The binder covers a patch of a DUF7344 domain-containing protein from Natrialbaceae, made mostly of strands and their neighboring loops, where acidic side chains lie among exposed proline, valine and tryptophan residues. The binder is a nanobody (VHH). All structures and binding effects described here are computed, and none has been measured.

Target sequence: MVVWSTVEALVAIVAAVDETVVHALHSAGALAHTARRRALSILLEREPVGRERLAALLAADEAVPHDDAERIELTLHHEHLPRLEAELFVEYDHRSGDVVLWKEPDAVRESLESV

Starting nanobody: QVQLVESGGGLVQAGGSLRLSCAASGNILSYNMWGWYRQTPGSQRELVATILNSERGYAGNTNYVDSVKGRFTISGDNAKNTVYLQMSSLKPEDTAVYYCNLKDFDRAVEKSYDYWGQGTQVTVSS

Computed backbone of the complex, before any changes:
């Protein structure tokens, strides 16, 4: 919460100058959460992956704070996947629950390495 | 072996329109995602638009990069294994080589298979 307020203030200042920099800050924000980074790492190895299965894989991931898969699935649906979709990392089919990469895998790897 | 053939590129004046087509030869799966990308010399290839053909729906989901929203429309004809990009209100900054991409999904093994066309030049003069 506090970190996001600081990022929003920085984005507002930079947006008065250059939209390219605004997009870079929003992309970095999309990768600020460990669950989102780990979700992209999973998708680099396999796609399509359903939301329920992705949540189960995240629940078992040592880098992700311990939580049950049902709560992770809700957070994926309501927050993480929409955030990744808005920054063009993934395409999320809400009807099937399937998630695929929208960006090229090499571009995703490059983004993950920069954070 | 799937091969993609793009067509419809060319020279057009600013404010004009072009329709790109991309047809797949060979057998493709019913769960797939088509994409249009573009590239200028010295830059990375940029994703422009996608359309997802889901096993569950009659209409594919589409996404666009912000710079083309409201001007470009991606659509598909599954009977012809063809995707289209309708480009309207073209600007000089839309000048690029446009590439068609198809990702075929094999859900059973959670693998995707990428295919790329050779590209078609779009040039928008002022």
């Amino acid at each position: 919460m506090v970190v996001w307020s600081t990022v929003e203030a920085l984005v507002a200042i930079v947006a008065a100058v250059d939209e390219t920099v605004v997009h870079a800050l929003h992309s970095a924000g999309a990768l600020a959460h460990t669950a989102r980074r780990r979700a992209l790492s999973i998708l680099l190895e396999r796609e399509p992956v359903g939301r329920e299965r992705l949540a189960a894989l995240l629940a078992a991931d040592e880098a992700v704070p311990h939580d049950d898969a049902e709560r992770i699935e809700l957070t994926l649906h309501h927050e993480h996947l929409p955030r990744l979709e808005a920054e063009l990392f993934v395409e999320y089919d809400h009807r099937s629950g399937d998630v695929v990469l929208w960006k090229e895998p090499d571009a995703v790897r490059e983004s993950l390495e920069s954070v | 072996q799937v091969q993609l053939v793009e067509s419809g590129g060319g020279l057009v004046q600013a404010g004009g329109s072009l329709r790109l087509s991309c047809a797949a030869s060979g057998n493709i799966l019913s769960y797939n995602m088509w994409g249009w990308y573009r590239q200028t010399p010295g830059s990375q290839r940029e994703l422009v638009a996608t359309i997802l053909n889901s096993e569950r729906g009659y209409a594919g989901n589409t996404n666009y990069v912000d710079s083309v929203k409201g001007r470009f429309t991606i659509s598909g004809d599954n009977a012809k294994n063809t995707v289209y990009l309708q480009m309207s209100s073209l600007k000089p900054e839309d000048t690029a080589v446009y590439y068609c991409n198809l990702k075929d999904f094999d859900r059973a093994v959670e693998k995707s298979y990428d295919y790329w066309g050779q590209g078609t030049q779009v040039t928008v003069s002022s």

Residues are numbered sequentially along each chain, without an antibody numbering scheme. In the starting model, the binder's CDR3 runs along the target's Arg46, Glu47 and Pro48 and reaches Asp98 and Val100. CDR1 lies against Pro48, Asp98, Val100 and Trp102, while CDR2 and nearby framework residues gather around Glu91 and Trp102. Each mutant is made from the best design so far, called the current lead, and compared with it.

## Mutant 1: Asp106Met

With Asp106Met in CDR3, binding is expected to fall sharply relative to the starting design. The aspartate only grazes the target's Pro48, yet with methionine in its place the nanobody cannot be placed reliably on the target. So slight a contact does not explain the loss, and one possibility is that the aspartate helps CDR3 hold its shape. The starting design remains the current lead.

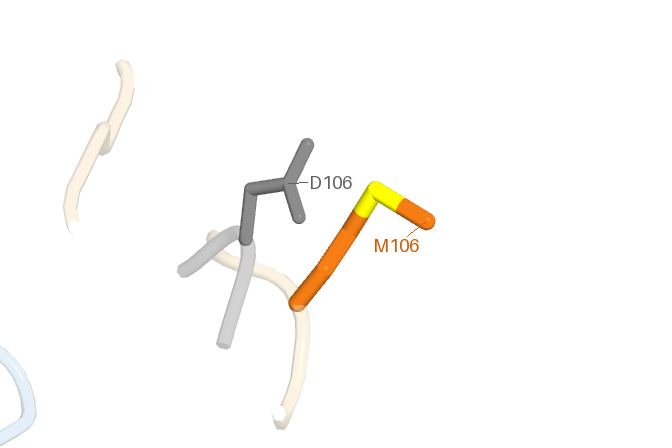
Asp106Met is laid onto the earlier design's pose, with the old side chain in gray and the new one in orange; target residues are blue in close-ups, but none is near enough to be drawn here. Each close-up shows one of several predicted models, with close polar atoms joined by dashes; some don't hold up in repeat predictions, and the text doesn't count them.

## Mutant 2: Tyr31Leu

When the binder acquires Tyr31Leu in CDR1, the complex is predicted to be much more stable. Tyrosine rests against the target's Pro48 and Asp98 and hydrogen bonds to Asp98. Leucine keeps the packing and gives up the hydrogen bond. Elsewhere, the binder's Met33 leaves the target's Trp102, framework Gln44 loses its hydrogen bond to the target's Glu110, and framework Arg45 loses its salt bridge to the target's Glu104.

These losses do not account for a gain, though a compact aliphatic side chain may fit beside the proline ring better than a long phenol does. Tyr31Leu is carried forward in the current lead.

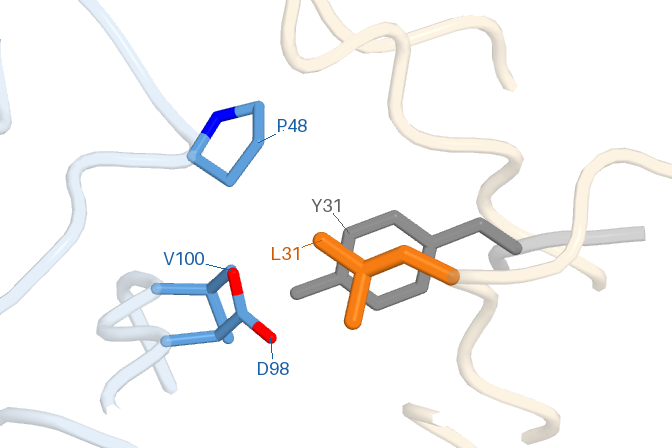
Tyr31Leu is shown with the target's Pro48, Asp98 and Val100.

## Mutant 3: Ala59Leu

For Ala59Leu in CDR2, the prediction is that binding holds about level. Alanine brushes the target's Arg95, and leucine finds no lasting partner. The binder's Lys103 picks up a salt bridge to the target's Glu47, while its Thr50 loses a hydrogen bond to Glu91. Position 59 seems too peripheral for extra hydrophobic bulk to help, and the edit is not kept.

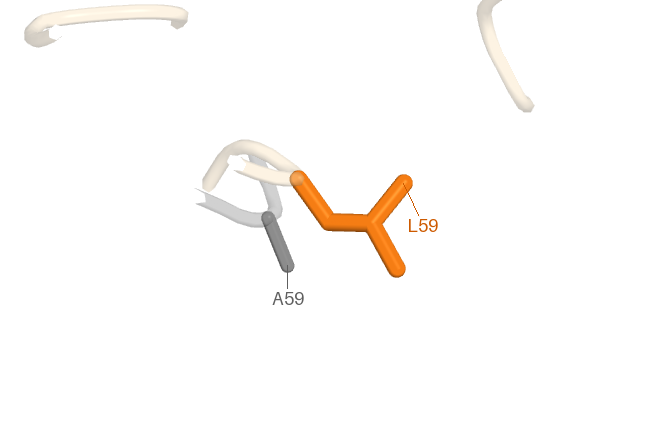
Ala59Leu is shown with the old binder laid onto the new pose and no target residue near enough to draw.

## Mutant 4: Phe105Val

If Phe105Val is applied to CDR3, predicted binding drops steeply. The phenylalanine ring lies across the target's Glu47, Pro48 and Val100, bridging a loop and a strand. With valine, no convincing bound arrangement emerges. Valine is also hydrophobic, but it probably lacks the reach and broad face needed to cover this patch. The current lead keeps Phe105.

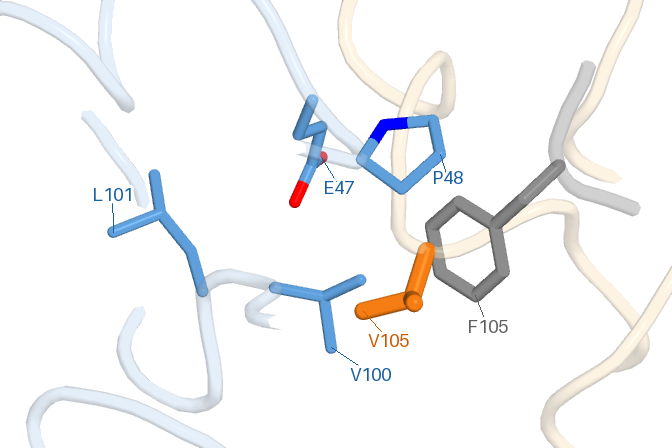
Phe105Val is laid onto the earlier design's pose beside the target's Glu47, Pro48, Val100 and Leu101.

## Mutant 5: Asp106Phe

Asp106Phe appears to leave computed affinity far lower. As with methionine, replacing an aspartate that only skims the target's Pro48 leaves the binding mode uncertain. Both a flexible and an aromatic hydrophobic residue fare badly, which suggests that CDR3 depends on something small or polar here, although the target contacts cannot show why. Asp106 stays.

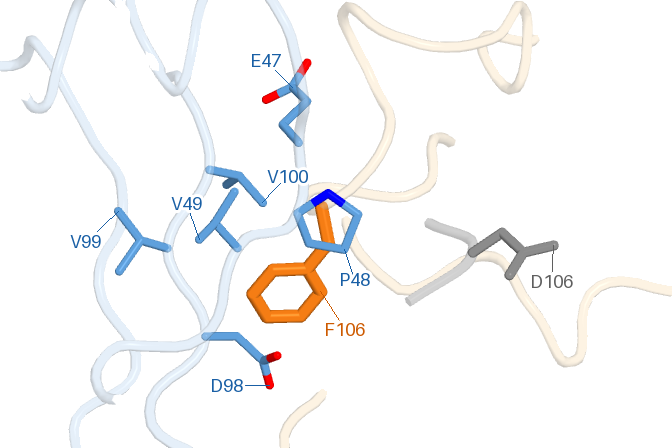
Asp106Phe is laid onto the earlier design's pose among target residues including Glu47, Pro48, Asp98 and Val100.

## Mutant 6: Met33Lys

The affinity forecast for Met33Lys, in CDR1, points down. In the current lead, methionine makes only glancing contact with the target's Glu91 and Leu101. Lysine forms a salt bridge to Glu91 and a hydrogen bond to the Leu101 backbone. However, the binder's Thr50 and Ser54 lose their hydrogen bonds to Glu91 and Asp93 respectively, and its Glu110 no longer rests against the target's Arg53. The charge looks well matched, but lysine may cost more in the surrounding interface than it adds locally. The edit is dropped.

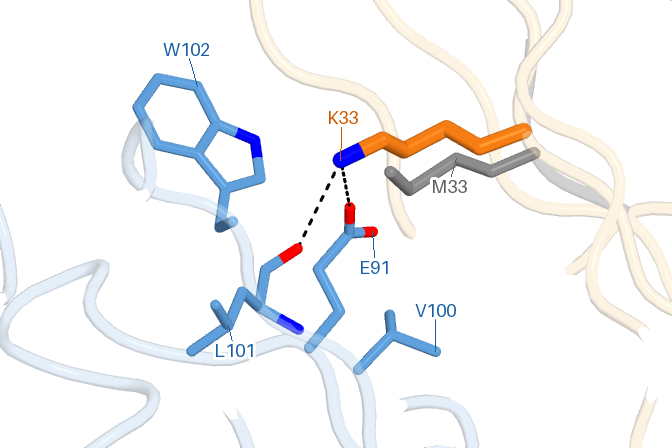
Met33Lys is shown with the target's Glu91, Val100, Leu101 and Trp102.

## Mutant 7: Leu52Met

Once Leu52Met is introduced into CDR2, binding is expected to be much weaker than for the current lead. Leucine lightly touches the target's Glu91, Asp93 and Val100, and methionine presses more closely against them. The nanobody also shifts on the target. Its Leu31 comes away from Asp98, and its Glu110 loses both the backbone hydrogen bond to Glu47 and the packing against Arg53. The long, unbranched side chain may gain its closer fit at the expense of CDR1 and CDR3. Leu52 is retained.

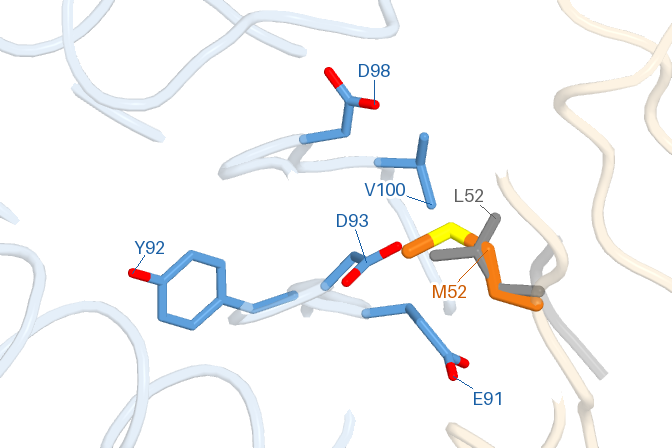
Leu52Met is shown with the target's Glu91, Tyr92, Asp93, Asp98 and Val100.

## Mutant 8: Met33Arg

Given Met33Arg, the modelled complex is more stable. Where methionine only grazes the target's Glu91 and Leu101, arginine makes a salt bridge to Glu91, hydrogen bonds to the Leu101 backbone and lies against Trp102. The binder's Leu52 also settles against Glu91.

Lysine makes the same polar links, so charge alone is unlikely to explain the gain. The flat guanidinium group probably serves the carboxylate, the backbone and the indole ring together, without disturbing the CDR2 hydrogen bonds. The edit is kept, making Tyr31Leu/Met33Arg the current lead.

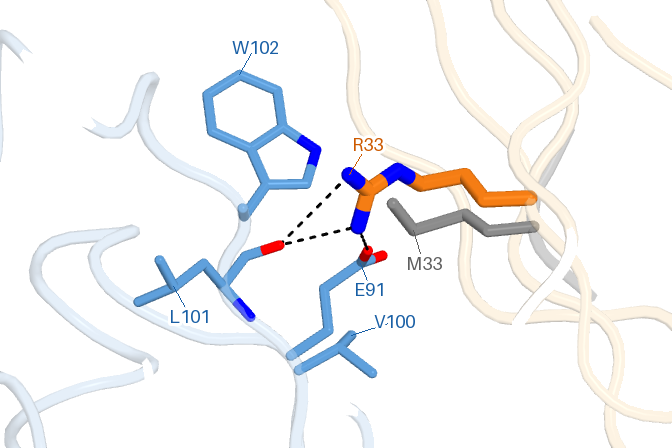
Met33Arg is shown with the target's Glu91, Val100, Leu101 and Trp102.

## Mutant 9: Tyr58Phe

In the case of Tyr58Phe in CDR2, predicted binding is about unchanged. Tyrosine leans on the target's Arg95, whereas phenylalanine, which lacks the hydroxyl, has no persistent contact. The binder also loses the packing of Thr50 against Trp102 and the hydrogen bonds from Ser54 to Asp93 and from Ser112 to Glu47. The level result suggests that these contacts contribute little in this setting. The current lead keeps Tyr58.

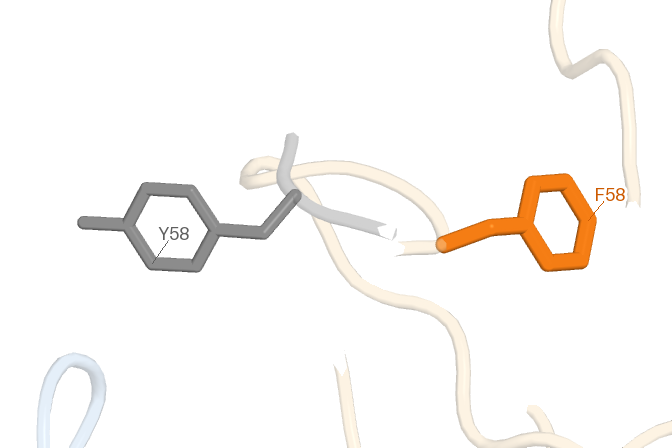
Tyr58Phe is shown with the old binder laid onto the new pose and no target residue within drawing range.

## Mutant 10: Arg33Tyr

If Arg33Tyr is made, predicted binding goes down by a wide margin. Tyrosine hydrogen bonds to the target's Glu91 and sits against Glu91, Val100 and Trp102, but arginine's salt bridge and its bond to the Leu101 backbone are gone. The binder's Ser54 also loses its hydrogen bond to Asp93, and its Ser112 parts from Glu47. Added aromatic packing apparently cannot replace a well-placed positive group beside Glu91. Arg33 stays.

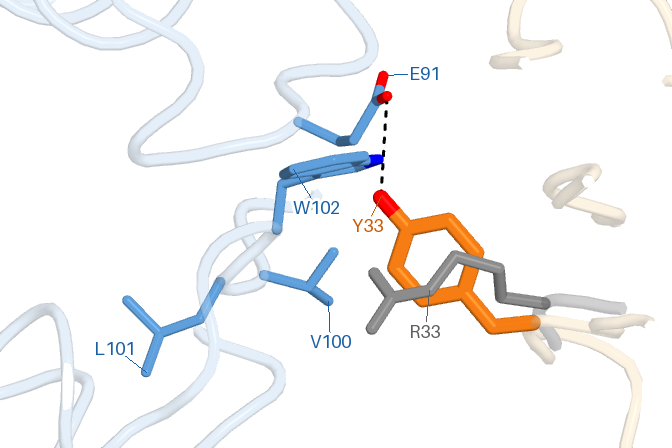
Arg33Tyr is shown with the target's Glu91, Val100, Leu101 and Trp102.

## Mutant 11: Leu31Val

Leu31Val seems to leave modelled affinity lower. Leucine fits against the target's Pro48 and Asp98, while the shorter valine misses Pro48 and scarcely reaches Asp98. New packing of the binder's Thr50 against Glu91 and its Asn63 against Glu85 does not make up the difference. Taken with tyrosine, this suggests a preference for intermediate size at position 31. The edit is not carried forward.

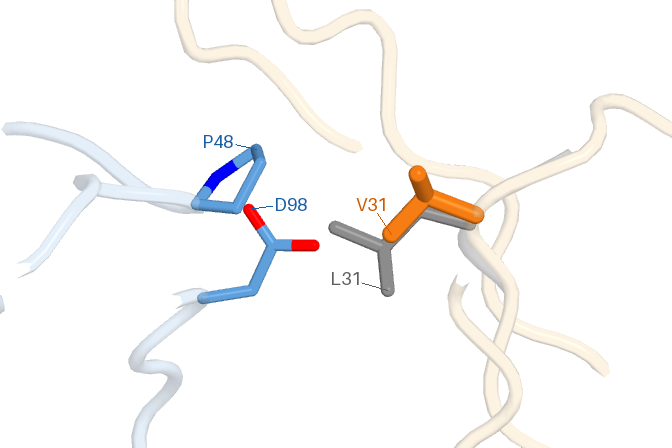
Leu31Val is shown with the target's Pro48 and Asp98.

## Mutant 12: Leu52Phe

The affinity prediction for Leu52Phe is essentially flat. In the current lead, leucine nestles against the target's Glu91 and Val100, and phenylalanine does the same, although the binder's Thr50 stops packing against Trp102. Because a larger ring is tolerated, bulk alone is unlikely to explain the methionine result. Shape may matter, and so may the background, since methionine was tried before Arg33 was present. Leucine remains in the current lead.

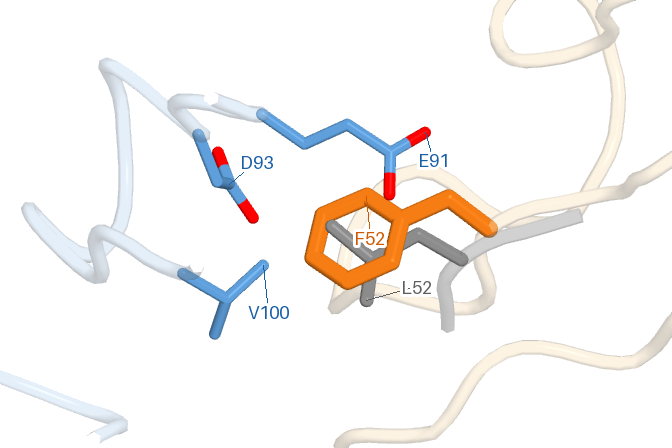
Leu52Phe is shown with the target's Glu91, Asp93 and Val100.

## Mutant 13: Arg33Ala

With Arg33Ala, binding is expected to decrease greatly. Alanine keeps none of arginine's links to the target's Glu91, Leu101 and Trp102, makes no stable contact of its own, and the nanobody moves on the target. This supports the inference that Arg33 helps fix the binder's position over the strands. The edit is discarded.

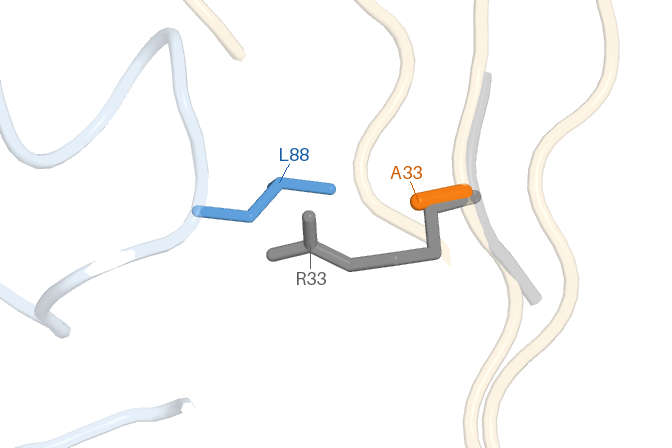
Arg33Ala is shown with the old binder laid onto the new pose, near the target's Leu88.

## Mutant 14: Phe105Ile

Should the binder take on Phe105Ile, the complex is predicted to be far less stable. The ring that covers the target's Glu47, Pro48 and Val100 is removed, and the model again settles on no dependable placement. Isoleucine is a carbon larger than valine and fares badly too, so the site probably favors a flat aromatic surface over a beta-branched aliphatic one. Phe105 is retained.

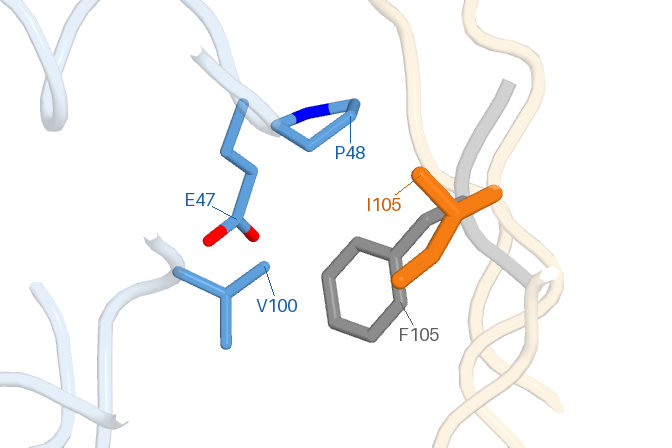
Phe105Ile is shown with the target's Glu47, Pro48 and Val100.

## Mutant 15: Arg107Gly

The predicted consequence of Arg107Gly in CDR3 is much poorer binding. Arginine lies along the target's Pro48 and forms a salt bridge to Asp98, while glycine hardly meets either. The binder's Glu110 also loses its salt bridge to Arg46, and its Thr50 loses packing against Trp102. The missing charge pair is a likely cause, and glycine may loosen the loop as well. The current lead keeps Arg107.

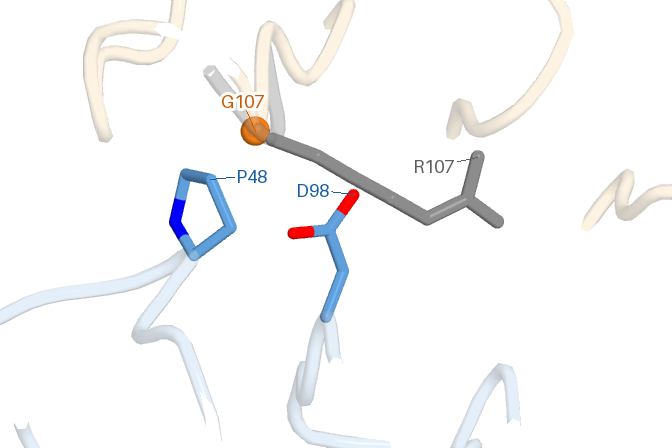
Arg107Gly is shown with the old binder laid onto the new pose, beside the target's Pro48 and Asp98.

## The resulting design

The best design overall is Tyr31Leu/Met33Arg. It is predicted to bind far better than the starting nanobody, and its interface is modelled with confidence.

Final nanobody: QVQLVESGGGLVQAGGSLRLSCAASGNILSLNRWGWYRQTPGSQRELVATILNSERGYAGNTNYVDSVKGRFTISGDNAKNTVYLQMSSLKPEDTAVYYCNLKDFDRAVEKSYDYWGQGTQVTVSS

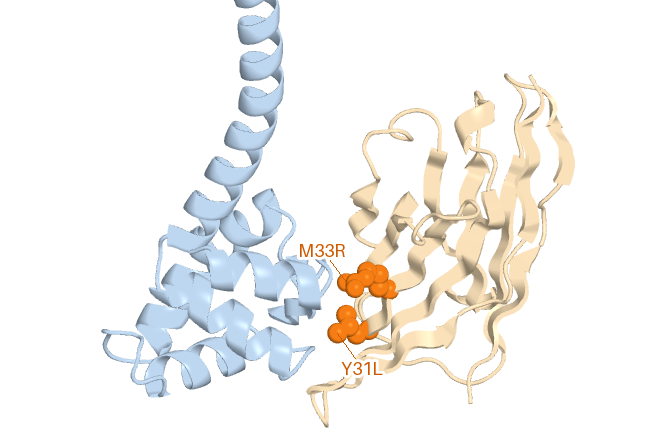
The whole final complex is shown with the target in pale blue, the binder in pale orange and the side chains from Tyr31Leu/Met33Arg as orange spheres.

## What this target wants from a binder

The predictions favor an interface carried by binder positions 31 and 33 in CDR1 and 105 and 107 in CDR3. Position 31 does best with a medium-sized aliphatic side chain, leucine, against the target's Pro48 and Asp98. Position 33 does best with arginine, which engages Glu91, the Leu101 backbone and Trp102 together. In CDR3, the models favor an aromatic ring at 105 over Glu47, Pro48 and Val100, an arginine at 107 paired with Asp98, and aspartate between them, even though it hardly meets the target.

The predictions argue against bulky hydrophobic residues at 106, beta-branched ones at 105, glycine at 107, tyrosine or valine at 31, and replacing Arg33, even with lysine. CDR2 is more forgiving, accepting phenylalanine at 52 or 58 and leucine at 59 without predicted gain, but methionine at 52 is disfavored. New local contacts can come with weaker predicted binding, so each edit is best judged by what happens across the whole interface.